# A minibinder against endoribonuclease YbeY

A tyrosine on a β-strand near the N-terminus of the target offered both an aromatic face and a hydroxyl group to a binding partner. The target was endoribonuclease YbeY from a Gammaproteobacteria bacterium, and the binder was a 90-residue helical miniprotein. All structures and binding effects here were computed, not measured.

Target sequence: MIKSYLINNVKNEYIPDNALFNEWLSSIEHSEDAEITIKIVTPNEMKNLNILYRDKDKISDTLAFPFDNLLIDKKIMLGDIAMCANKINLDSITFKKEKSDRWAHLLVHSTLHLLGYTHDNKIDQEYMEKKEIDILKKFNIFNPYEI

Starting binder: MKDPKAQLALFFDNEEDVEKAFEELQSIFEKYKLTEKQQQALVILFGRSLNDGSFEPVLKFAEQYDLEDEEFLEDMISLVREWWRKLKNR

Predicted complex (target, then binder):
């Protein structure tokens, strides 16, 4: 079962609590006990992470940082996910989607990346998107890839 | 790609603090000859000690890697306390 360690110092934004993050993560099949770190970041913090990690001066909604075969207290540490609450919430308004639904999609998407799923080619992309759609259906969240 | 400094940055609000904390951790890595995986684990558990306000994460590191000698524990407790004071004053 995958669980989250939540770090949040951001105020004045909609942000799911750790119980909701864990509910969404529970639908992702994983044979061993695992943990991810979710850090809620400001736009400035996200820009700095993109400069340092991606050599890009931008504010993305999420960044995922996988670990390589790390065990702590008998749990697999999958990696860290930075989530920019301001960007996520603004994009949900722009695309006319429920904030919670967009947070769920971005968390599932980023967690699948930590598990080694990719979208480097069309076949891998379609496979990963199908997994996301099937996972989100369990929470009555409409297919995020449908136009 | 792994970058311990970028990983550490998730626990801080500014780059200056990240640089200073990372330099201090590098001294620990060298003094105790930590492996790459031990370094990554220490970054995580040190960051969690700061976020939780608890020595428990760094004590868990010492237990897991058989580093429960007095010198290592003093170094880590001192480092965690240093950063608790700095971050509390911000």
């Amino acid at each position: 079962m995958i669980k989250s360690y939540l770090i949040n110092n951001v105020k004045n934004e909609y942000i799911p609590d750790n119980a909701l993050f864990n509910e969404w993560l529970s639908s992702i099949e994983h044979s061993e006990d695992a943990e991810i770190t979710i850090k809620i970041v400001t736009p400035n913090e996200m820009k700095n992470l993109n400069i340092l990690y991606r050599d890009k001066d931008k504010i993305s909604d999420t960044l995922a940082f996988p670990f390589d075969n790390l065990l702590i207290d008998k749990k697999i540490m999958l990696g860290d996910i930075a989530m920019c609450a301001n960007k996520i919430n603004l994009d949900s308004i722009t695309f006319k989607k429920e904030k919670s639904d967009r947070w769920a999609h971005l968390l599932v998407h980023s967690t699948l990346h930590l598990l080694g799923y990719t979208h480097d080619n069309k076949i891998d992309q379609e496979y990963m998107e199908k997994k996301e759609i099937d996972i989100l259906k369990k929470f009555n969240i409409f297919n995020p890839y449908e136009i | 790609m792994k970058d311990p400094k970028a990983q550490l940055a998730l626990f801080f609000d500014n780059e200056e603090d990240v640089e200073k904390a990372f330099e201090e951790l590098q001294s620990i890595f060298e003094k105790y000859k930590l492996t790459e995986k031990q370094q990554q684990a220490l970054v995580i558990l040190f960051g969690r000690s700061l976020n939780d306000g608890s020595f428990e994460p760094v004590l868990k590191f010492a237990e897991q890697y058989d580093l429960e000698d007095e010198e290592f524990l003093e170094d880590m407790i001192s480092l965690v306390r240093e950063w608790w004071r700095k971050l509390k004053n911000r």

At the start, binder helix 3 met that tyrosine, Tyr5, along with target Phe67, Leu70 and Ile72. Helix 1 lay against target Tyr53, Phe67, Lys39 and Ile7, and helix 4 reached target Asp73. Every mutation below was in the binder, and each mutant was made from, and compared with, the working design, the best found up to then.

## Phe11 to Ser and Arg48 to Phe

This mutant was dropped, with much weaker predicted binding. Phe11 had rested on target Ile7, while Arg48 had packed on target Tyr5, formed a salt bridge with Glu35 and hydrogen-bonded to Thr37. The mutant could not be placed reliably, so its contacts were unknown, but it had given up both a large hydrophobic side chain and a positive charge.

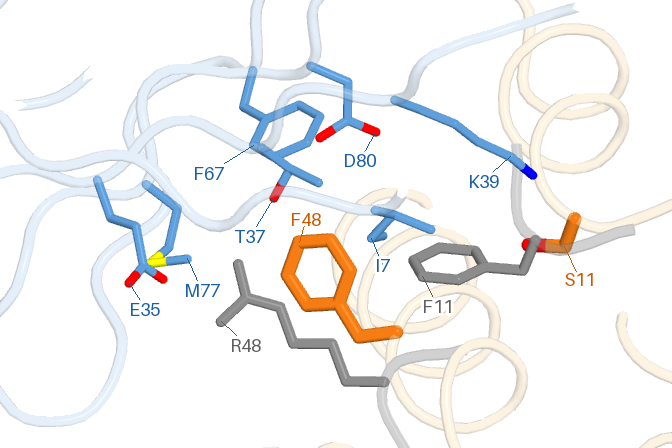
Arg48 to Phe and Phe11 to Ser (old side chains gray, new orange), with target residues including Ile7, Glu35 and Thr37 in blue. Here and below, any dashes link polar atoms that lie close in one sampled model; only those that persist from model to model count as bonds in the text.

## Met1 to Val and Arg48 to Trp

The complex with these mutations was predicted to be far looser. Trp48 kept the contacts with target Tyr5 and Thr37 and added Met77, but could not pair with Glu35. Val1, at a previously uninvolved position, only grazed the target. Aromatic packing apparently did not make up for the salt bridge.

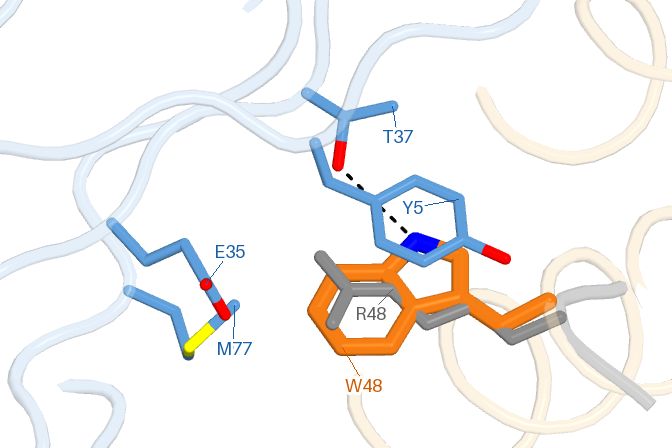
Arg48 to Trp, with target Tyr5, Glu35, Thr37 and Met77.

## Phe12 to His and Asp52 to Phe

Swapped into the working design, this pair severely impaired modelled binding. Asp52 had packed against and hydrogen-bonded to target Tyr5, whereas Phe12, in a loop, only brushed target Lys39. No trustworthy complex emerged, although a phenylalanine side chain could not have kept the hydrogen bond.

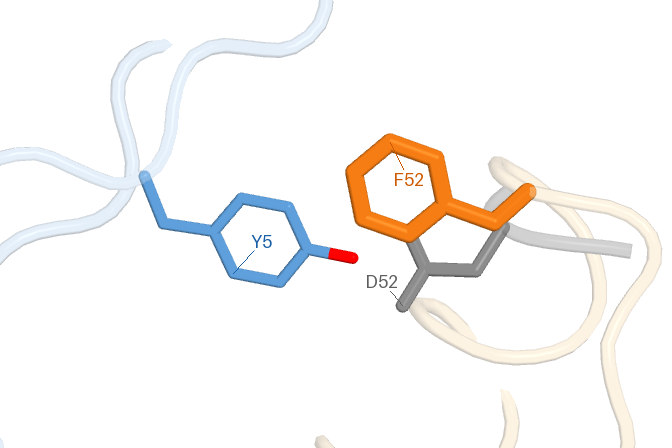
Asp52 to Phe, with target Tyr5.

## Leu10 to Tyr and Asn51 to Ser

This mutant counted as a loss for predicted binding. Tyr10 retained leucine's contacts with target Lys39 and Asp80 and also reached Phe65 and Ala82. Asn51 had hydrogen-bonded to target Tyr5 and packed on Ile7, but the shorter serine hardly reached either, which may have outweighed the added packing.

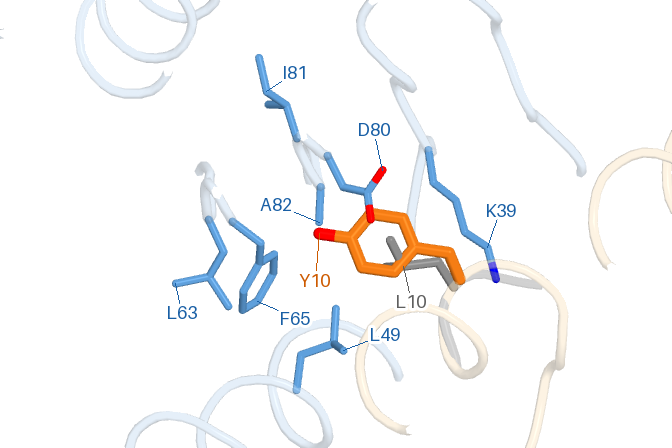
Leu10 to Tyr, with target residues including Lys39, Phe65, Asp80 and Ala82.

## Gln7 to Ile and Lys37 to Tyr

This mutant brought no predicted gain or loss and was not kept. Ile7 of the binder lay on target Phe67 as glutamine had. At position 37, hydrogen bonds to the backbone of target Asp68 and Asn69 gave way to packing on Leu70 and a hydrogen bond to the Leu71 backbone, seemingly an even trade.

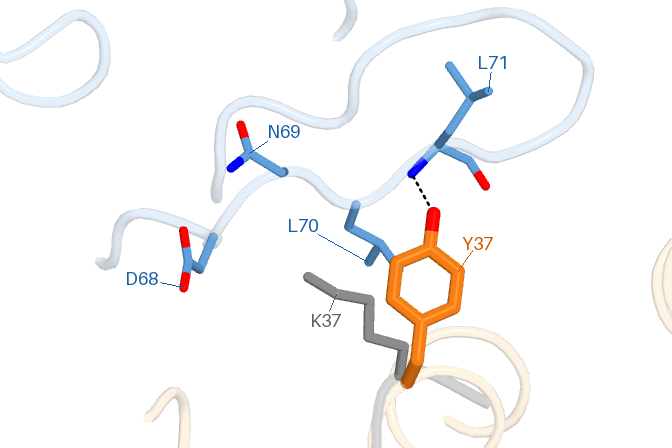
Lys37 to Tyr, with target Asp68, Asn69, Leu70 and Leu71.

## Asn51 to Ile and Asp52 to Thr

The resulting complex was expected to be looser. Ile51 still packed on target Ile7, but neither new residue hydrogen-bonded to Tyr5, and Thr52 scarcely met the ring. Helix 3 also lost packing on target Leu70 and Ile72, suggesting that the polar pair had helped seat it.

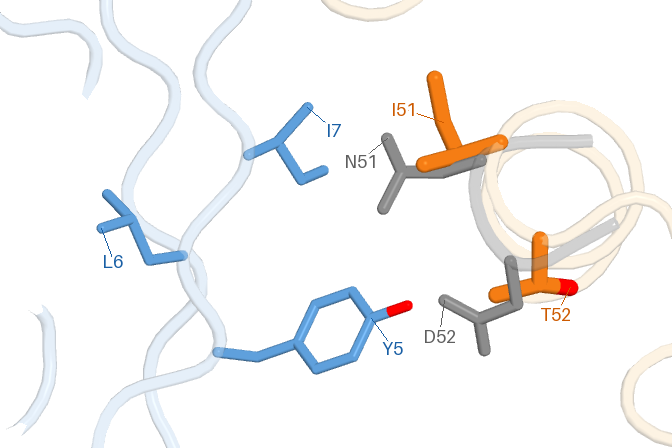
Asn51 to Ile and Asp52 to Thr, with target Tyr5, Leu6 and Ile7.

## Asp13 to Tyr and Arg48 to Tyr

Together, these mutations weakened computed binding. Tyr13 replaced a like-charge approach to target Glu45 with packing, and Tyr48 hydrogen-bonded to target Thr37 and Asp80 and touched Met77. However, position 48 lost target Glu35 and Tyr5, and binder Asp52 lost its hydrogen bond to Tyr5. Those losses probably mattered more.

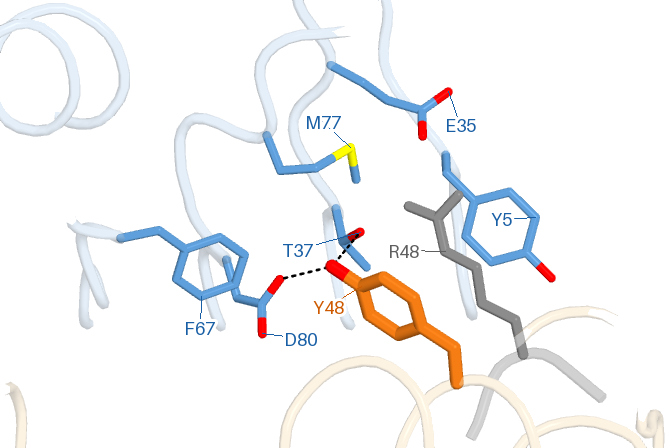
Arg48 to Tyr, with target residues including Tyr5, Glu35, Thr37 and Asp80.

## Phe12 to Val and Ile44 to Leu

This mutant was judged neutral for predicted binding and was set aside. Val12 lost phenylalanine's marginal touch on target Lys39. Leu44 stayed on target Phe67 and exchanged Ile72 for Met77, while binder Gln40 left target Leu70. This hydrophobic patch seemed to accept either isomer.

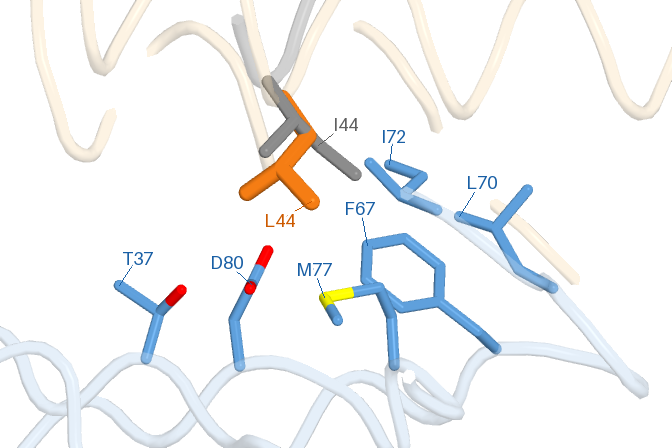
Ile44 to Leu, with target residues including Phe67, Ile72 and Met77.

## Leu10 to Ala and Arg48 to Gln

This mutant was discarded for weaker predicted binding. Ala10 kept the backbone hydrogen bond to target Lys39 but lost the packing on Lys39 and Asp80. Gln48 stayed on target Tyr5, but offered Glu35 a neutral hydrogen bond in place of a salt bridge. Either loss could have been responsible.

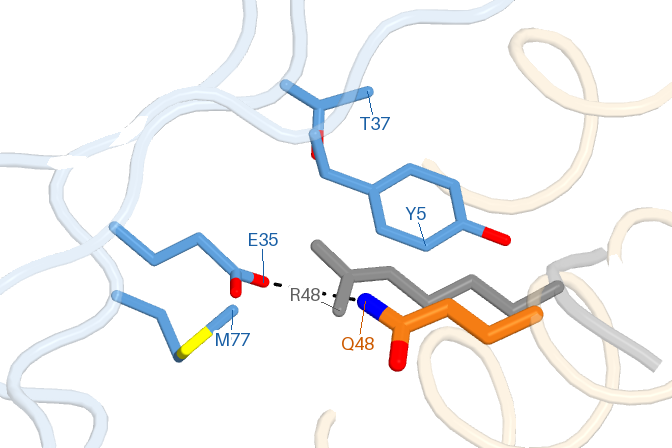
Arg48 to Gln, with target Tyr5, Glu35, Thr37 and Met77.

## Gln7 to Phe and Glu15 to Asp

The modelled complex was looser with this pair. Phe7 left target Phe67 for the more polar Thr37 and Asp80, probably poorer partners for its ring. Asp15 grazed target Leu52, where glutamate had made no lasting contact. Helix 1 gained backbone hydrogen bonds to target Tyr53, but packing on target Tyr5 and Asp73 thinned.

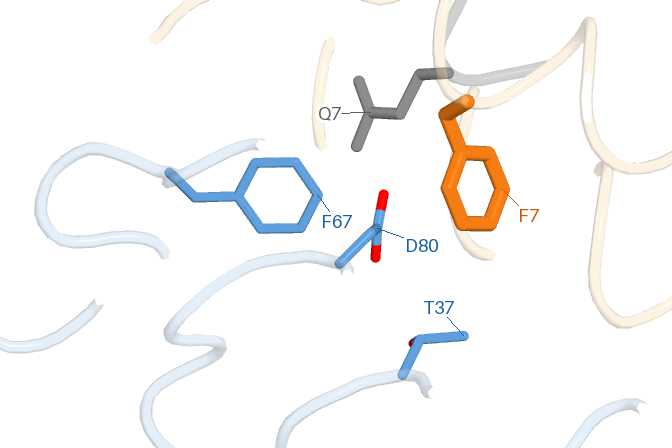
Gln7 to Phe, with target Thr37, Phe67 and Asp80.

## Phe12 to Tyr and Asp52 to Ser

In the working design, these mutations reduced predicted binding. Tyr12 made no lasting contact, and Ser52 lost aspartate's hydrogen bond and most of its packing with target Tyr5. Since position 12 had contributed little and had tolerated valine, the serine was the likelier cause.

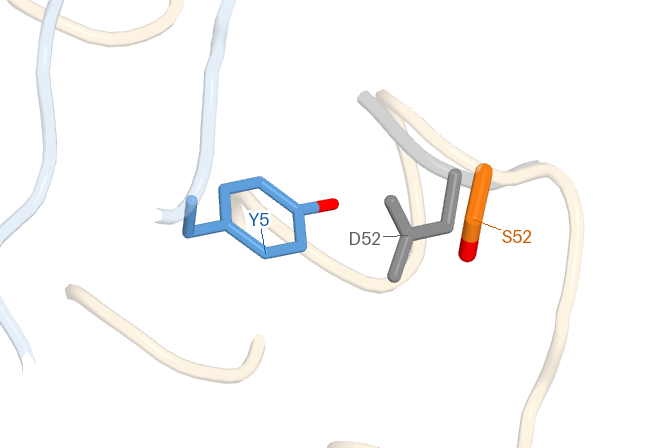
Asp52 to Ser, with target Tyr5.

## Ala41 to Arg and Asp52 to Glu

This mutant rated as a heavy loss for predicted binding, and its placement on the target was uncertain. Ala41 had sat against target Ile72, where a long, charged arginine may not have fitted. Glu52 preserved the charge beside target Tyr5 but lengthened the side chain. The two effects could not be separated.

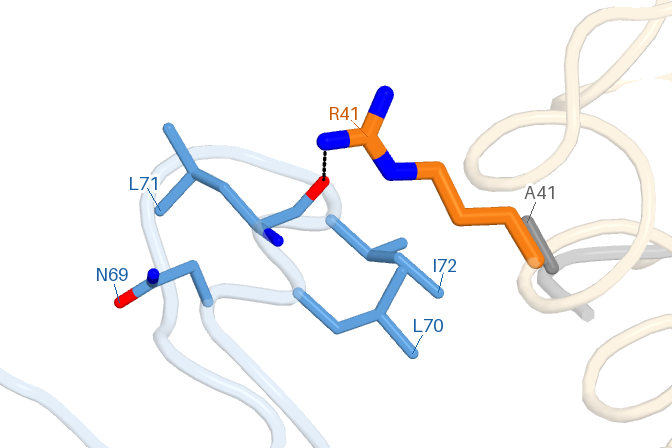
Ala41 to Arg, with target Asn69, Leu70, Leu71 and Ile72.

## Arg48 to Met and Asp52 to Phe

This mutant was rejected, its computed binding far weaker. No reliable binding arrangement was found. Both charged residues beside target Tyr5 had become hydrophobic, presumably forfeiting the hydrogen bonds to Tyr5 and Thr37 and the salt bridge to Glu35.

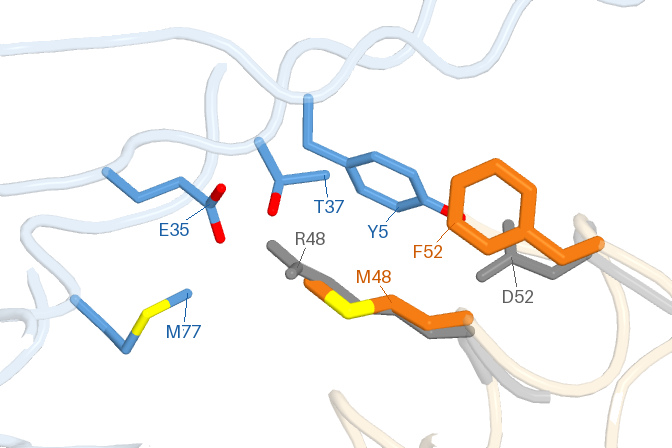
Arg48 to Met and Asp52 to Phe, with target Tyr5, Glu35, Thr37 and Met77.

## Lys37 to Asn and Asp52 to Trp

The complex was predicted to be much looser, with no dependable geometry. Asparagine may have been too short to reach the backbone of target Asp68 and Asn69 as lysine had. Tryptophan put a bulky ring where a small carboxylate had bonded to target Tyr5.

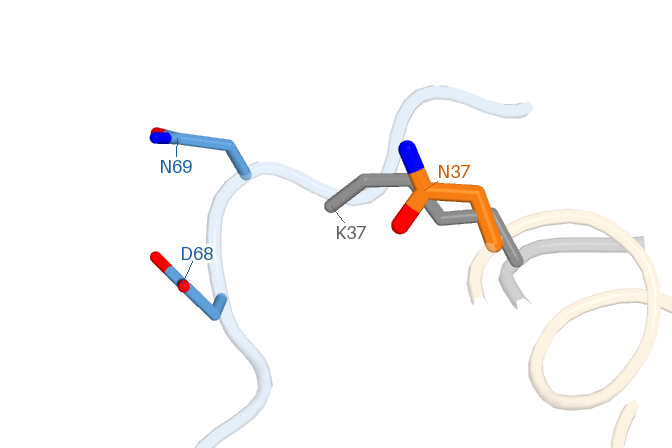
Lys37 to Asn, with target Asp68 and Asn69.

## Lys60 to Tyr and Gln64 to Phe

Introducing these helix 4 mutations sharply lowered predicted binding and left the binder's position unresolved. Lys60 had formed a salt bridge with target Asp73, and Gln64 had hydrogen-bonded to the backbone of target Leu71 and Asp73. Aromatic rings were probably a poor match for those polar groups.

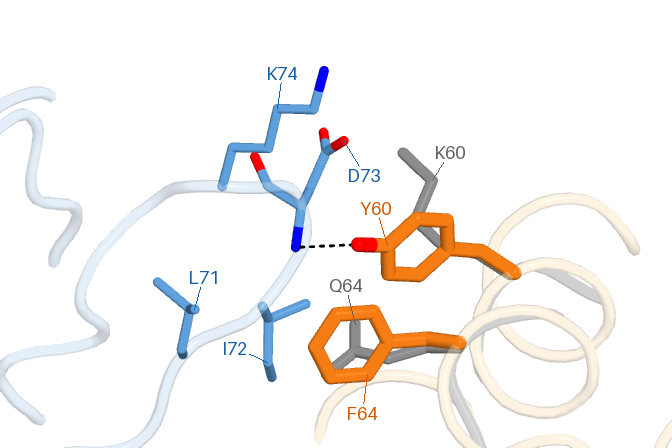
Lys60 to Tyr and Gln64 to Phe, with target Leu71, Ile72, Asp73 and Lys74.

## Gln7 to Leu and Asn51 to Gln

This pair was a setback for modelled binding. Leu7 remained on target Phe67, and Gln51 on target Ile7, but the longer amide no longer hydrogen-bonded to Tyr5. Binder Asp52 lost that tyrosine too. A new salt bridge from binder Lys2 to target Asp68 apparently did not compensate.

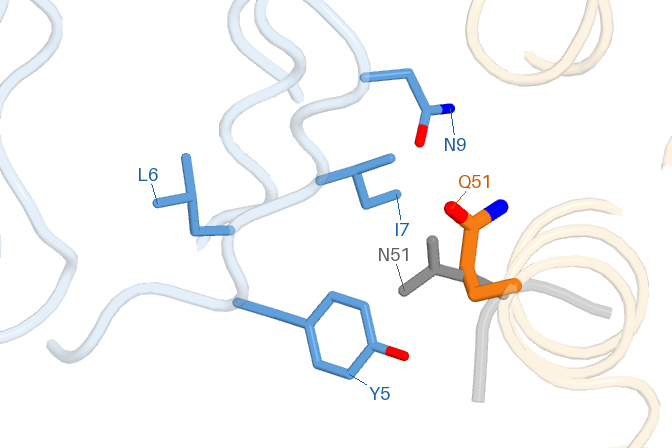
Asn51 to Gln, with target Tyr5, Leu6, Ile7 and Asn9.

## Leu10 to Met and Lys60 to Arg

This mutant was a keeper, with stronger predicted binding, and became the working design. Met10 kept the backbone hydrogen bond to target Lys39 and the packing on Asp80, and traded packing on Lys39 for Leu49 and Phe65. Arg60 preserved the salt bridge to target Asp73.

Nearby, binder Ala6 reached target Phe65, and target Lys39 gained a hydrogen bond from the binder's Phe12 backbone and a salt bridge with its Asp13. Binder Arg48 lost its bond to target Thr37. The flexible methionine may have let helix 1 settle better, though neither mutation was tested alone.

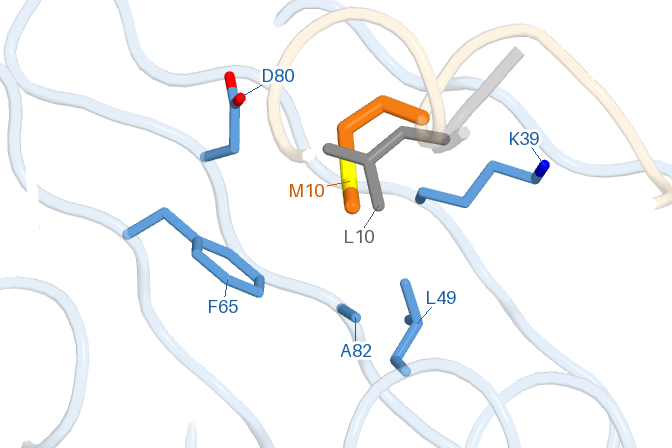
Leu10 to Met, with target Lys39, Leu49, Phe65, Asp80 and Ala82.

## Asp3 to Gln and Ala6 to Ile

The complex bearing these mutations was predicted to be tighter, and both were carried forward. Gln3 exchanged aspartate's packing on target Tyr53 for a hydrogen bond to the Pro66 backbone. Ile6 touched target Tyr53 and Phe65 as alanine had, presumably covering more of the rings. Either or both may have helped.

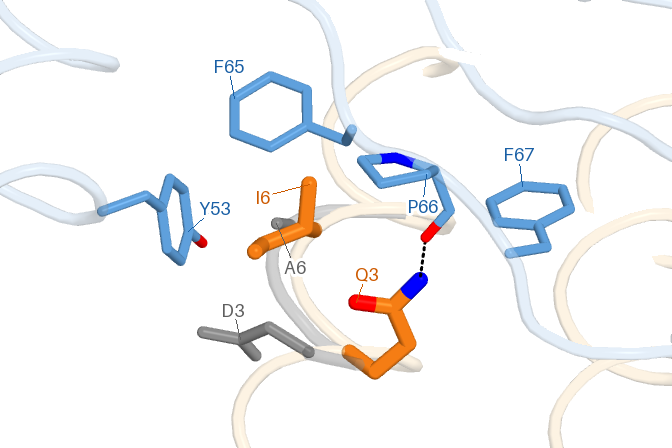
Ala6 to Ile and Asp3 to Gln, with target Tyr53, Phe65, Pro66 and Phe67.

## Gln7 to Asn and Phe11 to Leu

Placed in the working design, this pair greatly weakened predicted binding, and it was not kept. Asn7 left target Phe67 to hydrogen-bond with Asp80, and Leu11 only skimmed target Ile7, where phenylalanine had packed. Binder Met10 lost target Phe65, and binder Phe12 and Asp13 lost their bonds to target Lys39. The smaller side chains seemed to unsettle helix 1 and the following loop.

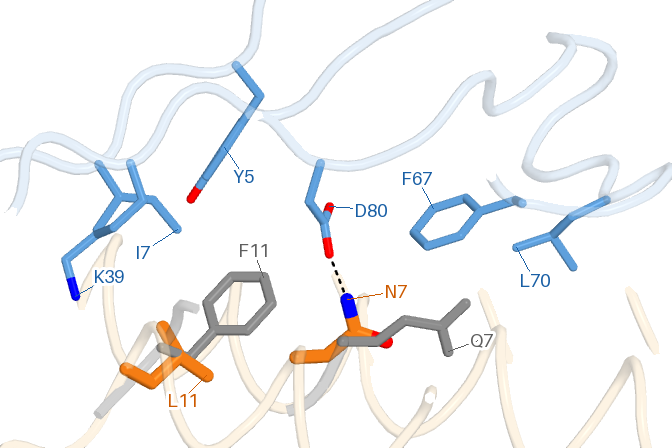
Gln7 to Asn and Phe11 to Leu, with target residues including Ile7, Lys39, Phe67 and Asp80.

## The final design

The best design carried Asp3 to Gln, Ala6 to Ile, Leu10 to Met and Lys60 to Arg. It was predicted to bind far better than the starting binder, with a confidently modelled interface, although Arg60 no longer showed a steady target contact.

Final binder: MKQPKIQLAMFFDNEEDVEKAFEELQSIFEKYKLTEKQQQALVILFGRSLNDGSFEPVLRFAEQYDLEDEEFLEDMISLVREWWRKLKNR

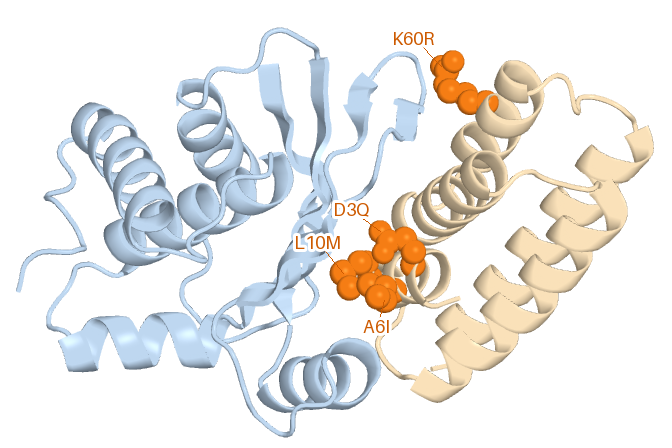
The final complex, with the target pale blue, the binder pale orange and the side chains that differ from the start as orange spheres.

## What the target wanted

Mutations always came in pairs, so these preferences were inferred. Around target Tyr5, the predictions favored binder Arg48, paired with target Glu35, and the short hydrogen-bonding side chains of Asn51 and Asp52. Every mutant that altered any of these fared worse, whether the replacement was aromatic, smaller or chemically similar.

On helix 1, the predictions favored Ile6 and Met10 against target Tyr53, Phe65 and Leu49, with Gln3 bonding to the target backbone. They also favored Phe11 on target Ile7, and a residue at position 7 that stayed on target Phe67, such as glutamine or isoleucine.

Along the target's loop, the favored designs kept a small Ala41, isoleucine or leucine at 44, lysine or tyrosine at 37, a positive charge at 60 and a polar Gln64. The main things to avoid were trading polar contacts at target Tyr5, Glu35 or Asp73 for hydrophobic bulk, and shrinking the side chains at binder positions 10 and 11.